Mutating a minibinder against cyanobacterial Cmr5

The starting design was an 86-residue helical minibinder that lay against its target mainly through its third and fourth helices and the loop between them. That target was the CRISPR type III-B/RAMP module-associated protein Cmr5 from Cyanobacteriota, possibly a single domain of it.

Target sequence: MTTLDTRTIITPVYEALSGLRNQYNKNNTRLKEQKNQAVELYTYLATWGMMRLKAEEKALSQDGKKDVVKKYFQCLAQITSKPNLAQDSGLDTLKTLSSDEYLGLTGLGLAIAQEFGFWATAIYADITGDD

Starting binder sequence: MKKLSKEELMKRLEEAAKEYGKEFGDKEEFAELVEFIKKNPNLAIKLYDFAEEHFKKEFGLTEEQVLQRAVDFAFLEYLKAKEKKQ

Folding the sequences together gives this model.
């Protein structure tokens, strides 16, 4: 797996977050939810794991948080060339991986989540907890 | 700093699997995962050592987070043991 090159990760992540920001430009509540999820994504993944995060894609009640989780798995699917990871069946795909495959995917997933947090700080810099 | 004994590590892994199941999935399935860990201590410890080696240093995960990452692998092994292999 050649996915440890940070340039390979940065572009999909930056494009995903910039796209969300542009798509929901006038919806401050949704943008705030997006920022919060993106900034906390690494810690969530480290604490609960990728299978739990994929389940949250459907389970989260806040639309902006769902936006970010969906983009996360889209980026993961793109970087790994595994389109199933971005689909509803992605949880089943994760459950069928070997331990070695899951290890590699989790490591890449943590690296991608780090970029989400970093770029969210920049892209959403003007979005604050106060209105 | 101090290495946990095998017995202490197993207790911690069992507790982590219970916590994992509280937030995710079928209650009965995760009870079976806990039993799987109890019945396969050498595998469980190997998976913890594997998770520690690959995640603690590189990503700065806490011991509790490493335990949870080890439970991911234990769950995958449980699922494989539950179904026939190809």
């Amino acid at each position: 797996m050649t996915t440890l090159d940070t340039r390979t990760i940065i572009t999909p992540v930056y494009e995903a977050l910039s796209g969300l920001r542009n798509q929901y430009n006038k919806n401050n509540t949704r943008l705030k939810e997006q920022k919060n999820q993106a900034v906390e994504l690494y810690t969530y993944l480290a604490t609960w794991g990728m299978m739990r995060l994929k389940a949250e894609e459907k389970a989260l009640s806040q639309d902006g948080k769902k936006d970010v989780v969906k983009k996360y798995f889209q980026c993961l699917a793109q970087i790994t060339s595994k389109p199933n990871l971005a689909q509803d069946s992605g949880l089943d795909t994760l459950k069928t991986l070997s331990s070695d495959e899951y290890l590699g995917l989790t490591g890449l997933g943590l690296a991608i989540a780090q970029e989400f947090g970093f770029w969210a700080t920049a892209i959403y810099a003007d979005i604050t907890g106060d209105d | 700093m101090k290495k946990l004994s095998k017995e202490e590590l197993m207790k911690r892994l069992e507790e982590a699997a219970k916590e994992y199941g509280k937030e995710f999935g079928d209650k009965e399935e995760f009870a079976e995962l806990v039993e799987f860990i109890k019945k396969n201590p050498n595998l469980a410890i190997k998976l913890y050592d594997f998770a520690e080696e690959h995640f603690k240093k590189e990503f700065g995960l806490t011991e509790e987070q490493v335990l949870q990452r080890a439970v991911d692998f234990a769950f995958l092994e449980y699922l494989k043991a539950k179904e026939k292999k190809q």

The binder's third helix rested on target L103, and its loop reached target Y42, G107 and L110. Its fourth helix ran from target A46 and T47 past Y102 to K95. All structures and outcomes here were computed by prediction, with none measured in an assay. Each mutant was made from, and compared with, the best design so far, called the baseline. Mutated positions always belong to the binder.

The first mutant changed Q to N at position 65, D to Q at 72 and L to A at 76, all in the fourth helix. Q65 had touched target A46 and hydrogen bonded to T47, D72 had met target Y102, and L76 had lain against target K95 and Y102. The predicted call was a large loss of binding. No reliable pose emerged. Trimming leucine to alanine may have emptied a hydrophobic contact, though any of the mutations could have contributed.

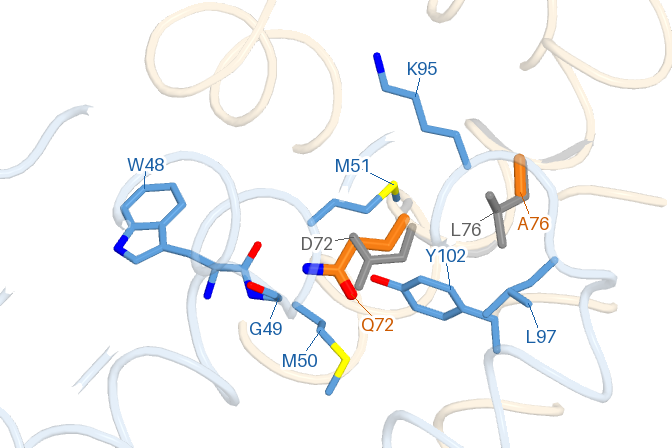
L to A at 76 and D to Q at 72, laid onto the earlier pose near target M51, K95 and Y102, with old side chains gray, new ones orange and target residues blue. In every panel, a dashed line is a polar contact in that particular model; the discussion ignores those that don't recur across predictions.

The next mutant changed D to S at position 72, F to Y at 75 and L to M at 76. D72 and L76 had shared target Y102, while F75 had touched target M51. As a variant of the baseline, it was predicted to be a much weaker binder. Again the binder could not be placed with confidence, leaving no contacts to explain the result.

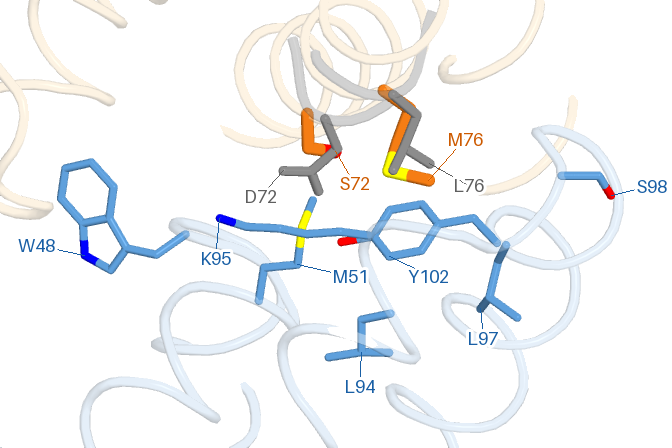
L to M at 76 and D to S at 72, near target M51, K95 and Y102.

F to L at position 55 came with F to L at 73. From the third and fourth helices, both rings had touched target L103, with F55 also reaching T106 and L110, and F73 reaching Y102. In terms of predicted binding, the mutant was far superior, and it became the baseline. L55 kept target L103 and T106, L73 added packing and a backbone hydrogen bond with target S99, and binder F59 gained target A111. Smaller hydrophobic side chains may have let the helices settle around target L103, although neither mutation was tested alone.

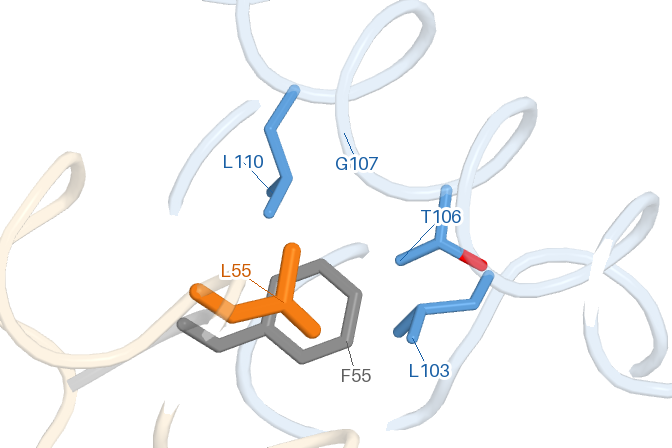
F to L at 55, beside target L103, T106, G107 and L110.

Next came F to M at position 24, I to V at 45 and K to G at 56. Only F24, in the first helix, had a steady partner, target R52. Were these adopted, the target would be expected to be held about equally tightly, so the baseline stayed. M24 still lay against target R52, and the other mutated sites stayed clear of the target, suggesting some tolerance at the periphery.

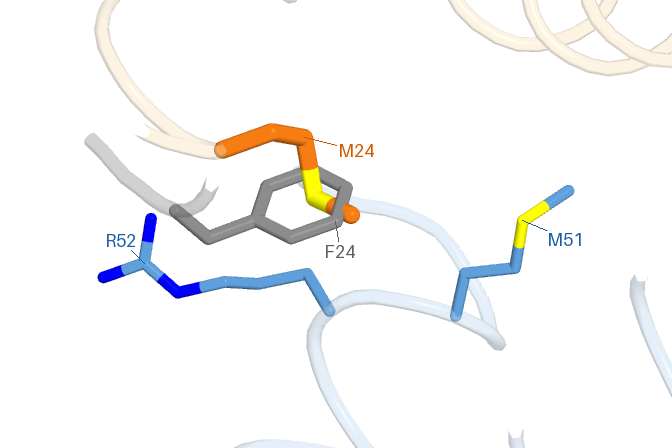
F to M at 24, beside target M51 and R52.

Another mutant changed H to N at position 54, R to Q at 69 and D to E at 72. H54 had rested on target L103, R69 had hydrogen bonded to the target backbone from L45 to W48, and D72 had touched target Y102. All told, it was predicted to bind more weakly and was dropped. N54 kept target L103, while Q69 bonded only to L45 and A46. E72 gained hydrogen bonds to target Y102 and the backbone of M50 and M51, so a useful mutation may have been masked by its companions.

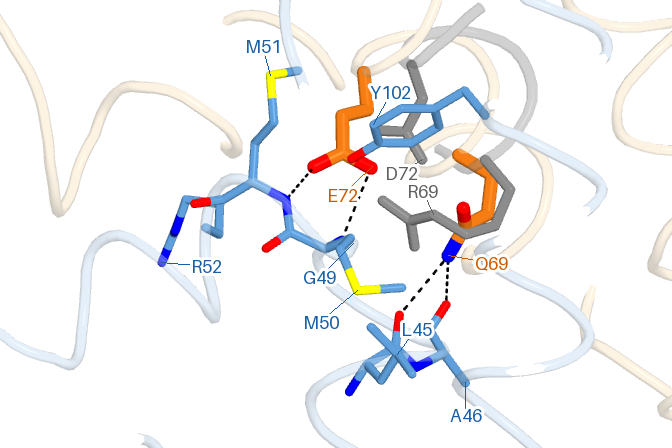
R to Q at 69 and D to E at 72, near target L45, A46, M50, M51 and Y102.

L to K at position 55 was paired with L to I at 76. L55 had covered target L103 and T106, and L76 had met target K95 and Y102. With these mutations, the modelled complex seemed far more loosely bound and had no dependable pose. Lysine would bring a charge onto a largely hydrophobic patch, and isoleucine branches closer to the backbone than leucine does. Either might have spoiled the fit.

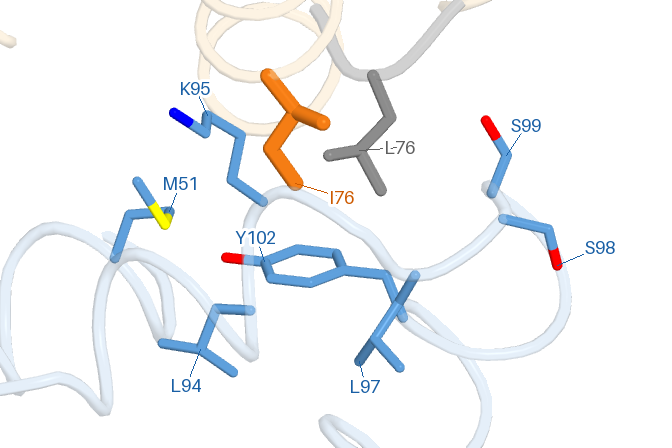
L to I at 76, near target M51, K95 and Y102.

The following mutant changed F to V at position 24, F to M at 59 and E to N at 77. F24 had touched target R52, and E77 had hydrogen bonded to target S99. From the loop, F59 had spanned target Y42, G107, L110, A111 and Q114. The predicted call was sharply reduced binding. V24 kept its partner, but N77 only grazed target S99, and M59 retained just L110. A flexible chain probably could not replace the broad ring over this surface.

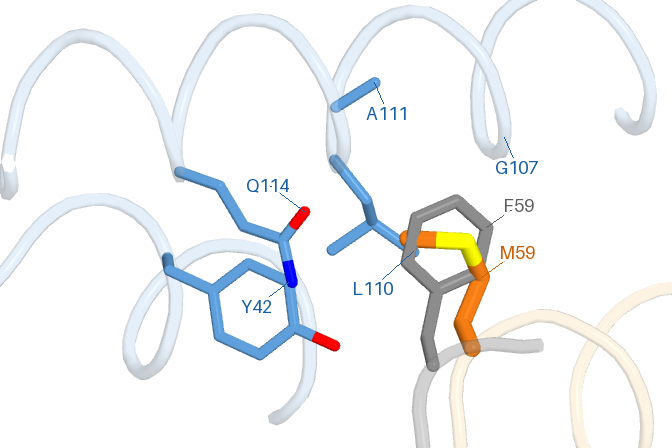
F to M at 59, among target Y42, G107, L110, A111 and Q114.

Then came F to M at position 50, Q to I at 68 and D to E at 72. F50 had only brushed target L103, Q68 had only brushed target T47, and D72 had leaned on target Y102. This variant was predicted to be a stronger binder, and all three mutations entered the baseline. Binder M50 settled against target S99, D100 and L103, I68 covered target T47 and W48, and binder H54 gained a hydrogen bond to target D100. E72 again bonded to target Y102 and the backbone of M50 and M51. Glutamate's extra methylene plausibly brought its carboxylate within reach of those backbone amides, though the credit belonged to the set.

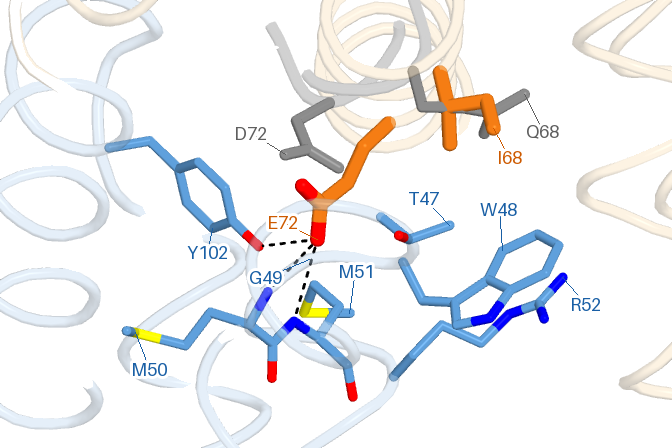
D to E at 72 and Q to I at 68, near target T47, W48, M50, M51 and Y102.

L to F at position 61 was combined with I to Y at 68 and R to F at 69. L61, in the loop, had skimmed target Y42, A46 and L110. I68 had covered target T47 and W48, and R69 had bonded to the backbone of target A46, T47 and W48. For predicted binding, this mutant was far inferior to the baseline. F61 touched target A46 and L110, Y68 lost W48, and F69 turned to Y102, L103 and T106. Binder Q65 also lost its bond to target T47. So many new rings may have crowded the interface.

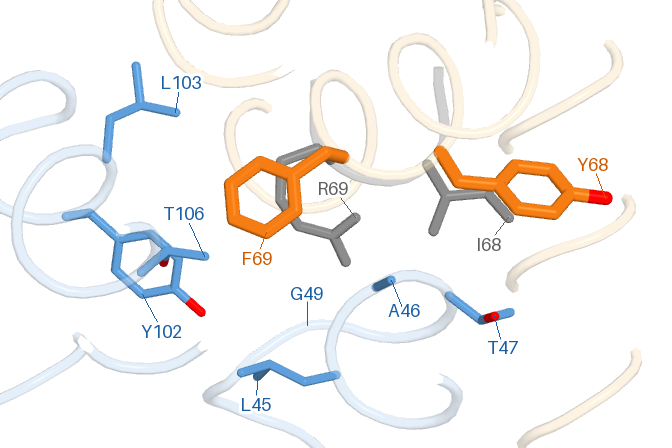
R to F at 69 and I to Y at 68, near target A46, T47, Y102, L103 and T106.

Y to I at position 20 accompanied F to Y at 59. Y20, in the first helix, had made a backbone hydrogen bond with target R52, and F59 had lain across target Y42, G107, L110 and A111. Were the pair adopted, the target would be expected to be held much more weakly. I20 made no lasting contact. Y59 gained a hydrogen bond to the backbone of target G107 but lost A111, and binder I68 and E72 each lost some contact. The added hydroxyl may have shifted the binder, although losing Y20 could also have mattered.

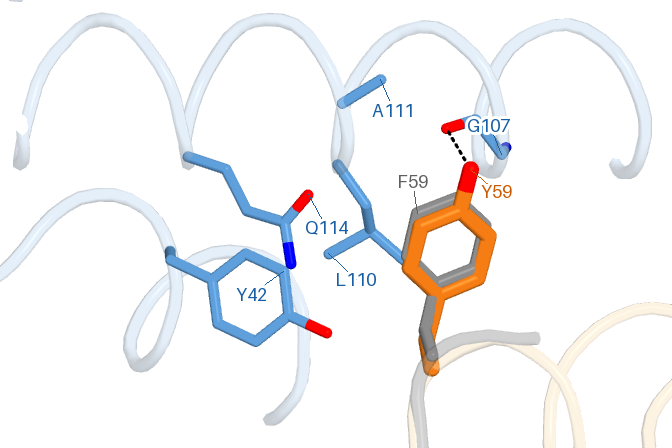
F to Y at 59, among target Y42, G107, L110, A111 and Q114.

A further mutant changed L to F at position 55, E to Y at 58 and E to V at 72. L55 had touched target L103 and T106, E58 had no steady partner, and E72 had bonded to target M50, M51 and Y102. All told, it was predicted to bind far more weakly, with no trustworthy pose. Valine cannot form side-chain hydrogen bonds, making position 72 a reasonable suspect.

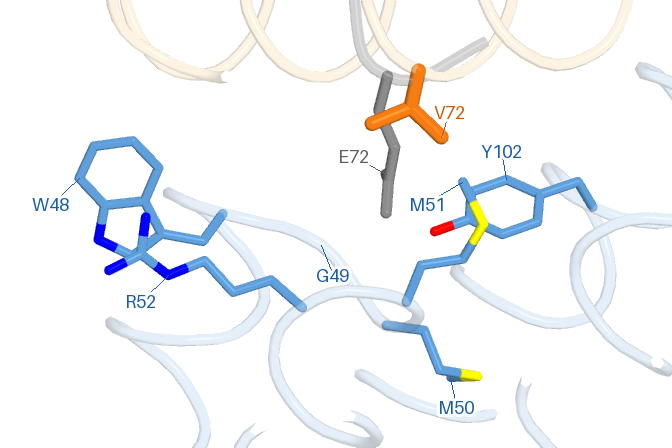
E to V at 72, near target G49, M50, M51 and Y102.

H to I at position 54 came with F to A at 59 and L to V at 73. H54 had bonded to target D100 and rested on L103, F59 had covered the patch around target L110, and L73 had met target S99, Y102 and L103. With these mutations, the modelled complex seemed much looser. V73 kept its partners, and I54 kept its neighbours without the hydrogen bond. A59 lost steady contact altogether, so removing the ring was probably the main cost.

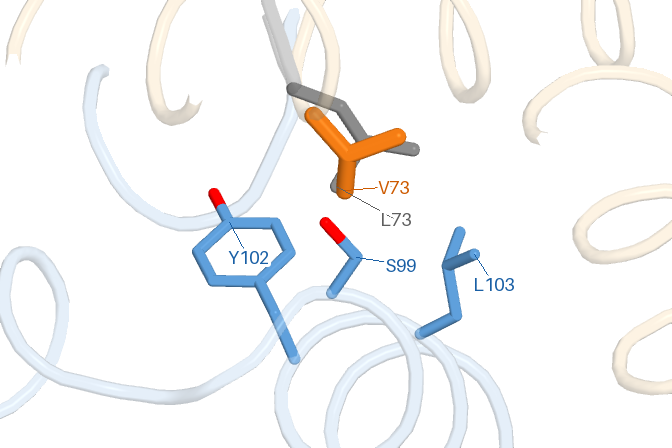
L to V at 73, beside target S99, Y102 and L103.

H to R at position 54 was tried with L to F at 55. Both old residues had touched target L103, with H54 also bonding to D100 and L55 reaching T106. The predicted call was essentially unchanged binding, and the baseline stood. R54 kept only target L103, while F55 extended to G107 and L110, perhaps offsetting the lost bond. Phenylalanine thus seemed acceptable here, pointing to the other mutations in the earlier mutant that restored it.

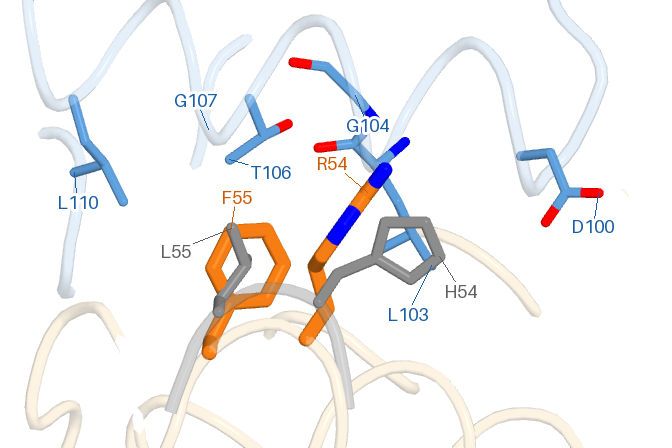
L to F at 55 and H to R at 54, near target D100, L103, T106 and L110.

The next mutant changed M to D at position 50 and R to Q at 69. Binder M50 had lain against target S99, D100 and L103, and R69 had bonded to the target backbone from A46 to W48. It was predicted to be about as effective a binder as the baseline and was not kept. D50 put a negative charge near target D100, while Q69 bonded to the backbone of target L45 and A46. New packing by binder F24, F59 and F75 may have compensated for the likely repulsion.

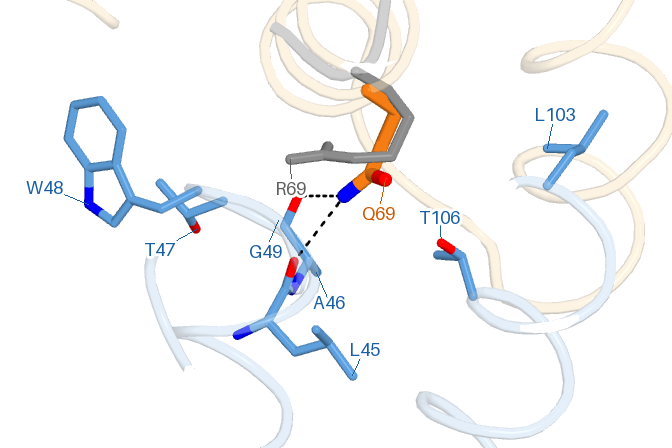
R to Q at 69, near target L45, A46, T47 and W48.

M to L at position 10 joined M to E at 50 and R to T at 69. M10 had no steady target contact, binder M50 had sat by target S99, D100 and L103, and R69 had bonded to target A46, T47 and W48. In predicted binding, the mutant was on par with the baseline, which stayed. L10 remained uninvolved, E50 lay near the like charge of target D100, and T69 merely grazed target L103 and T106. The contacts did not readily explain this tolerance, but arginine's backbone bonds appeared dispensable.

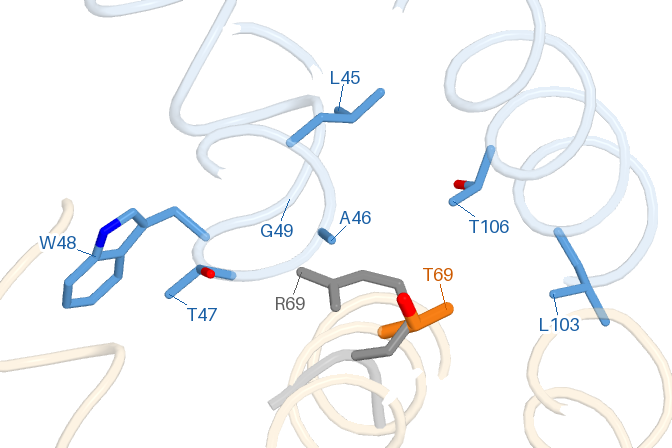
R to T at 69, near target A46, T47, L103 and T106.

H to M at position 54 was paired with Q to I at 65. H54 had hydrogen bonded to target D100 and touched L103, while Q65 had bonded to target T47 and touched A46. Were these adopted, the target would be expected to be held more weakly. M54 rested on target L103 and I65 on A46 and T47, but neither hydrogen bond survived, and binder E72 lost its bond to target M51. Nonpolar packing apparently did not repay those losses.

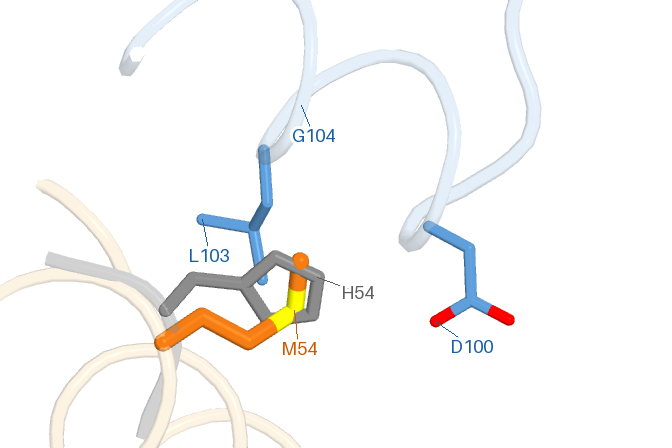
H to M at 54, near target D100, L103 and G104.

The best design overall carried F to L at positions 55 and 73, F to M at 50, Q to I at 68 and D to E at 72. It had a confidently modelled interface and was predicted to bind far better than the start.

Final binder sequence: MKKLSKEELMKRLEEAAKEYGKEFGDKEEFAELVEFIKKNPNLAIKLYDMAEEHLKKEFGLTEEQVLIRAVELAFLEYLKAKEKKQ

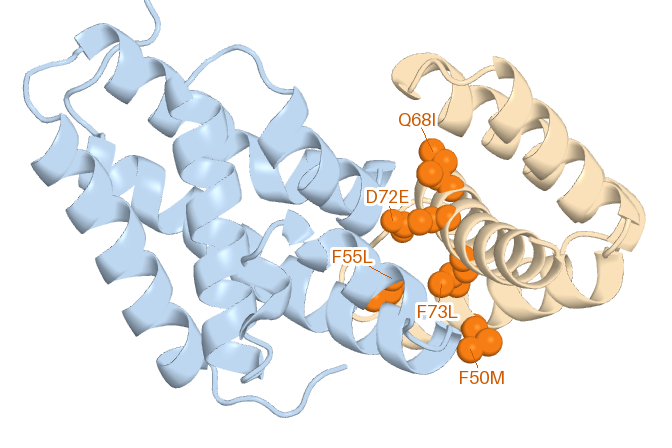
The whole final complex, with the target pale blue, the binder pale orange and side chains that differ from the start as orange spheres.

For this target, the predictions favored a hydrophobic centre bordered by hydrogen bonds. They favored phenylalanine at binder position 59, over target G107, L110 and A111, and leucine at 76, against target K95 and Y102. Every mutant that replaced either fared much worse, though always with other mutations present. Around target L103, they favored leucine at 73 and leucine or phenylalanine at 55. Glutamate at 72 suited target Y102 and the backbone of M50 and M51, and isoleucine at 68 suited target T47 and W48. Histidine at 54 and glutamine at 65 offered polar partners for target D100 and T47, while binder positions 50 and 69 were more forgiving than their contacts suggested. The predictions argued against charge at 55, valine at 72, and loading positions 61, 68 and 69 with aromatic rings together.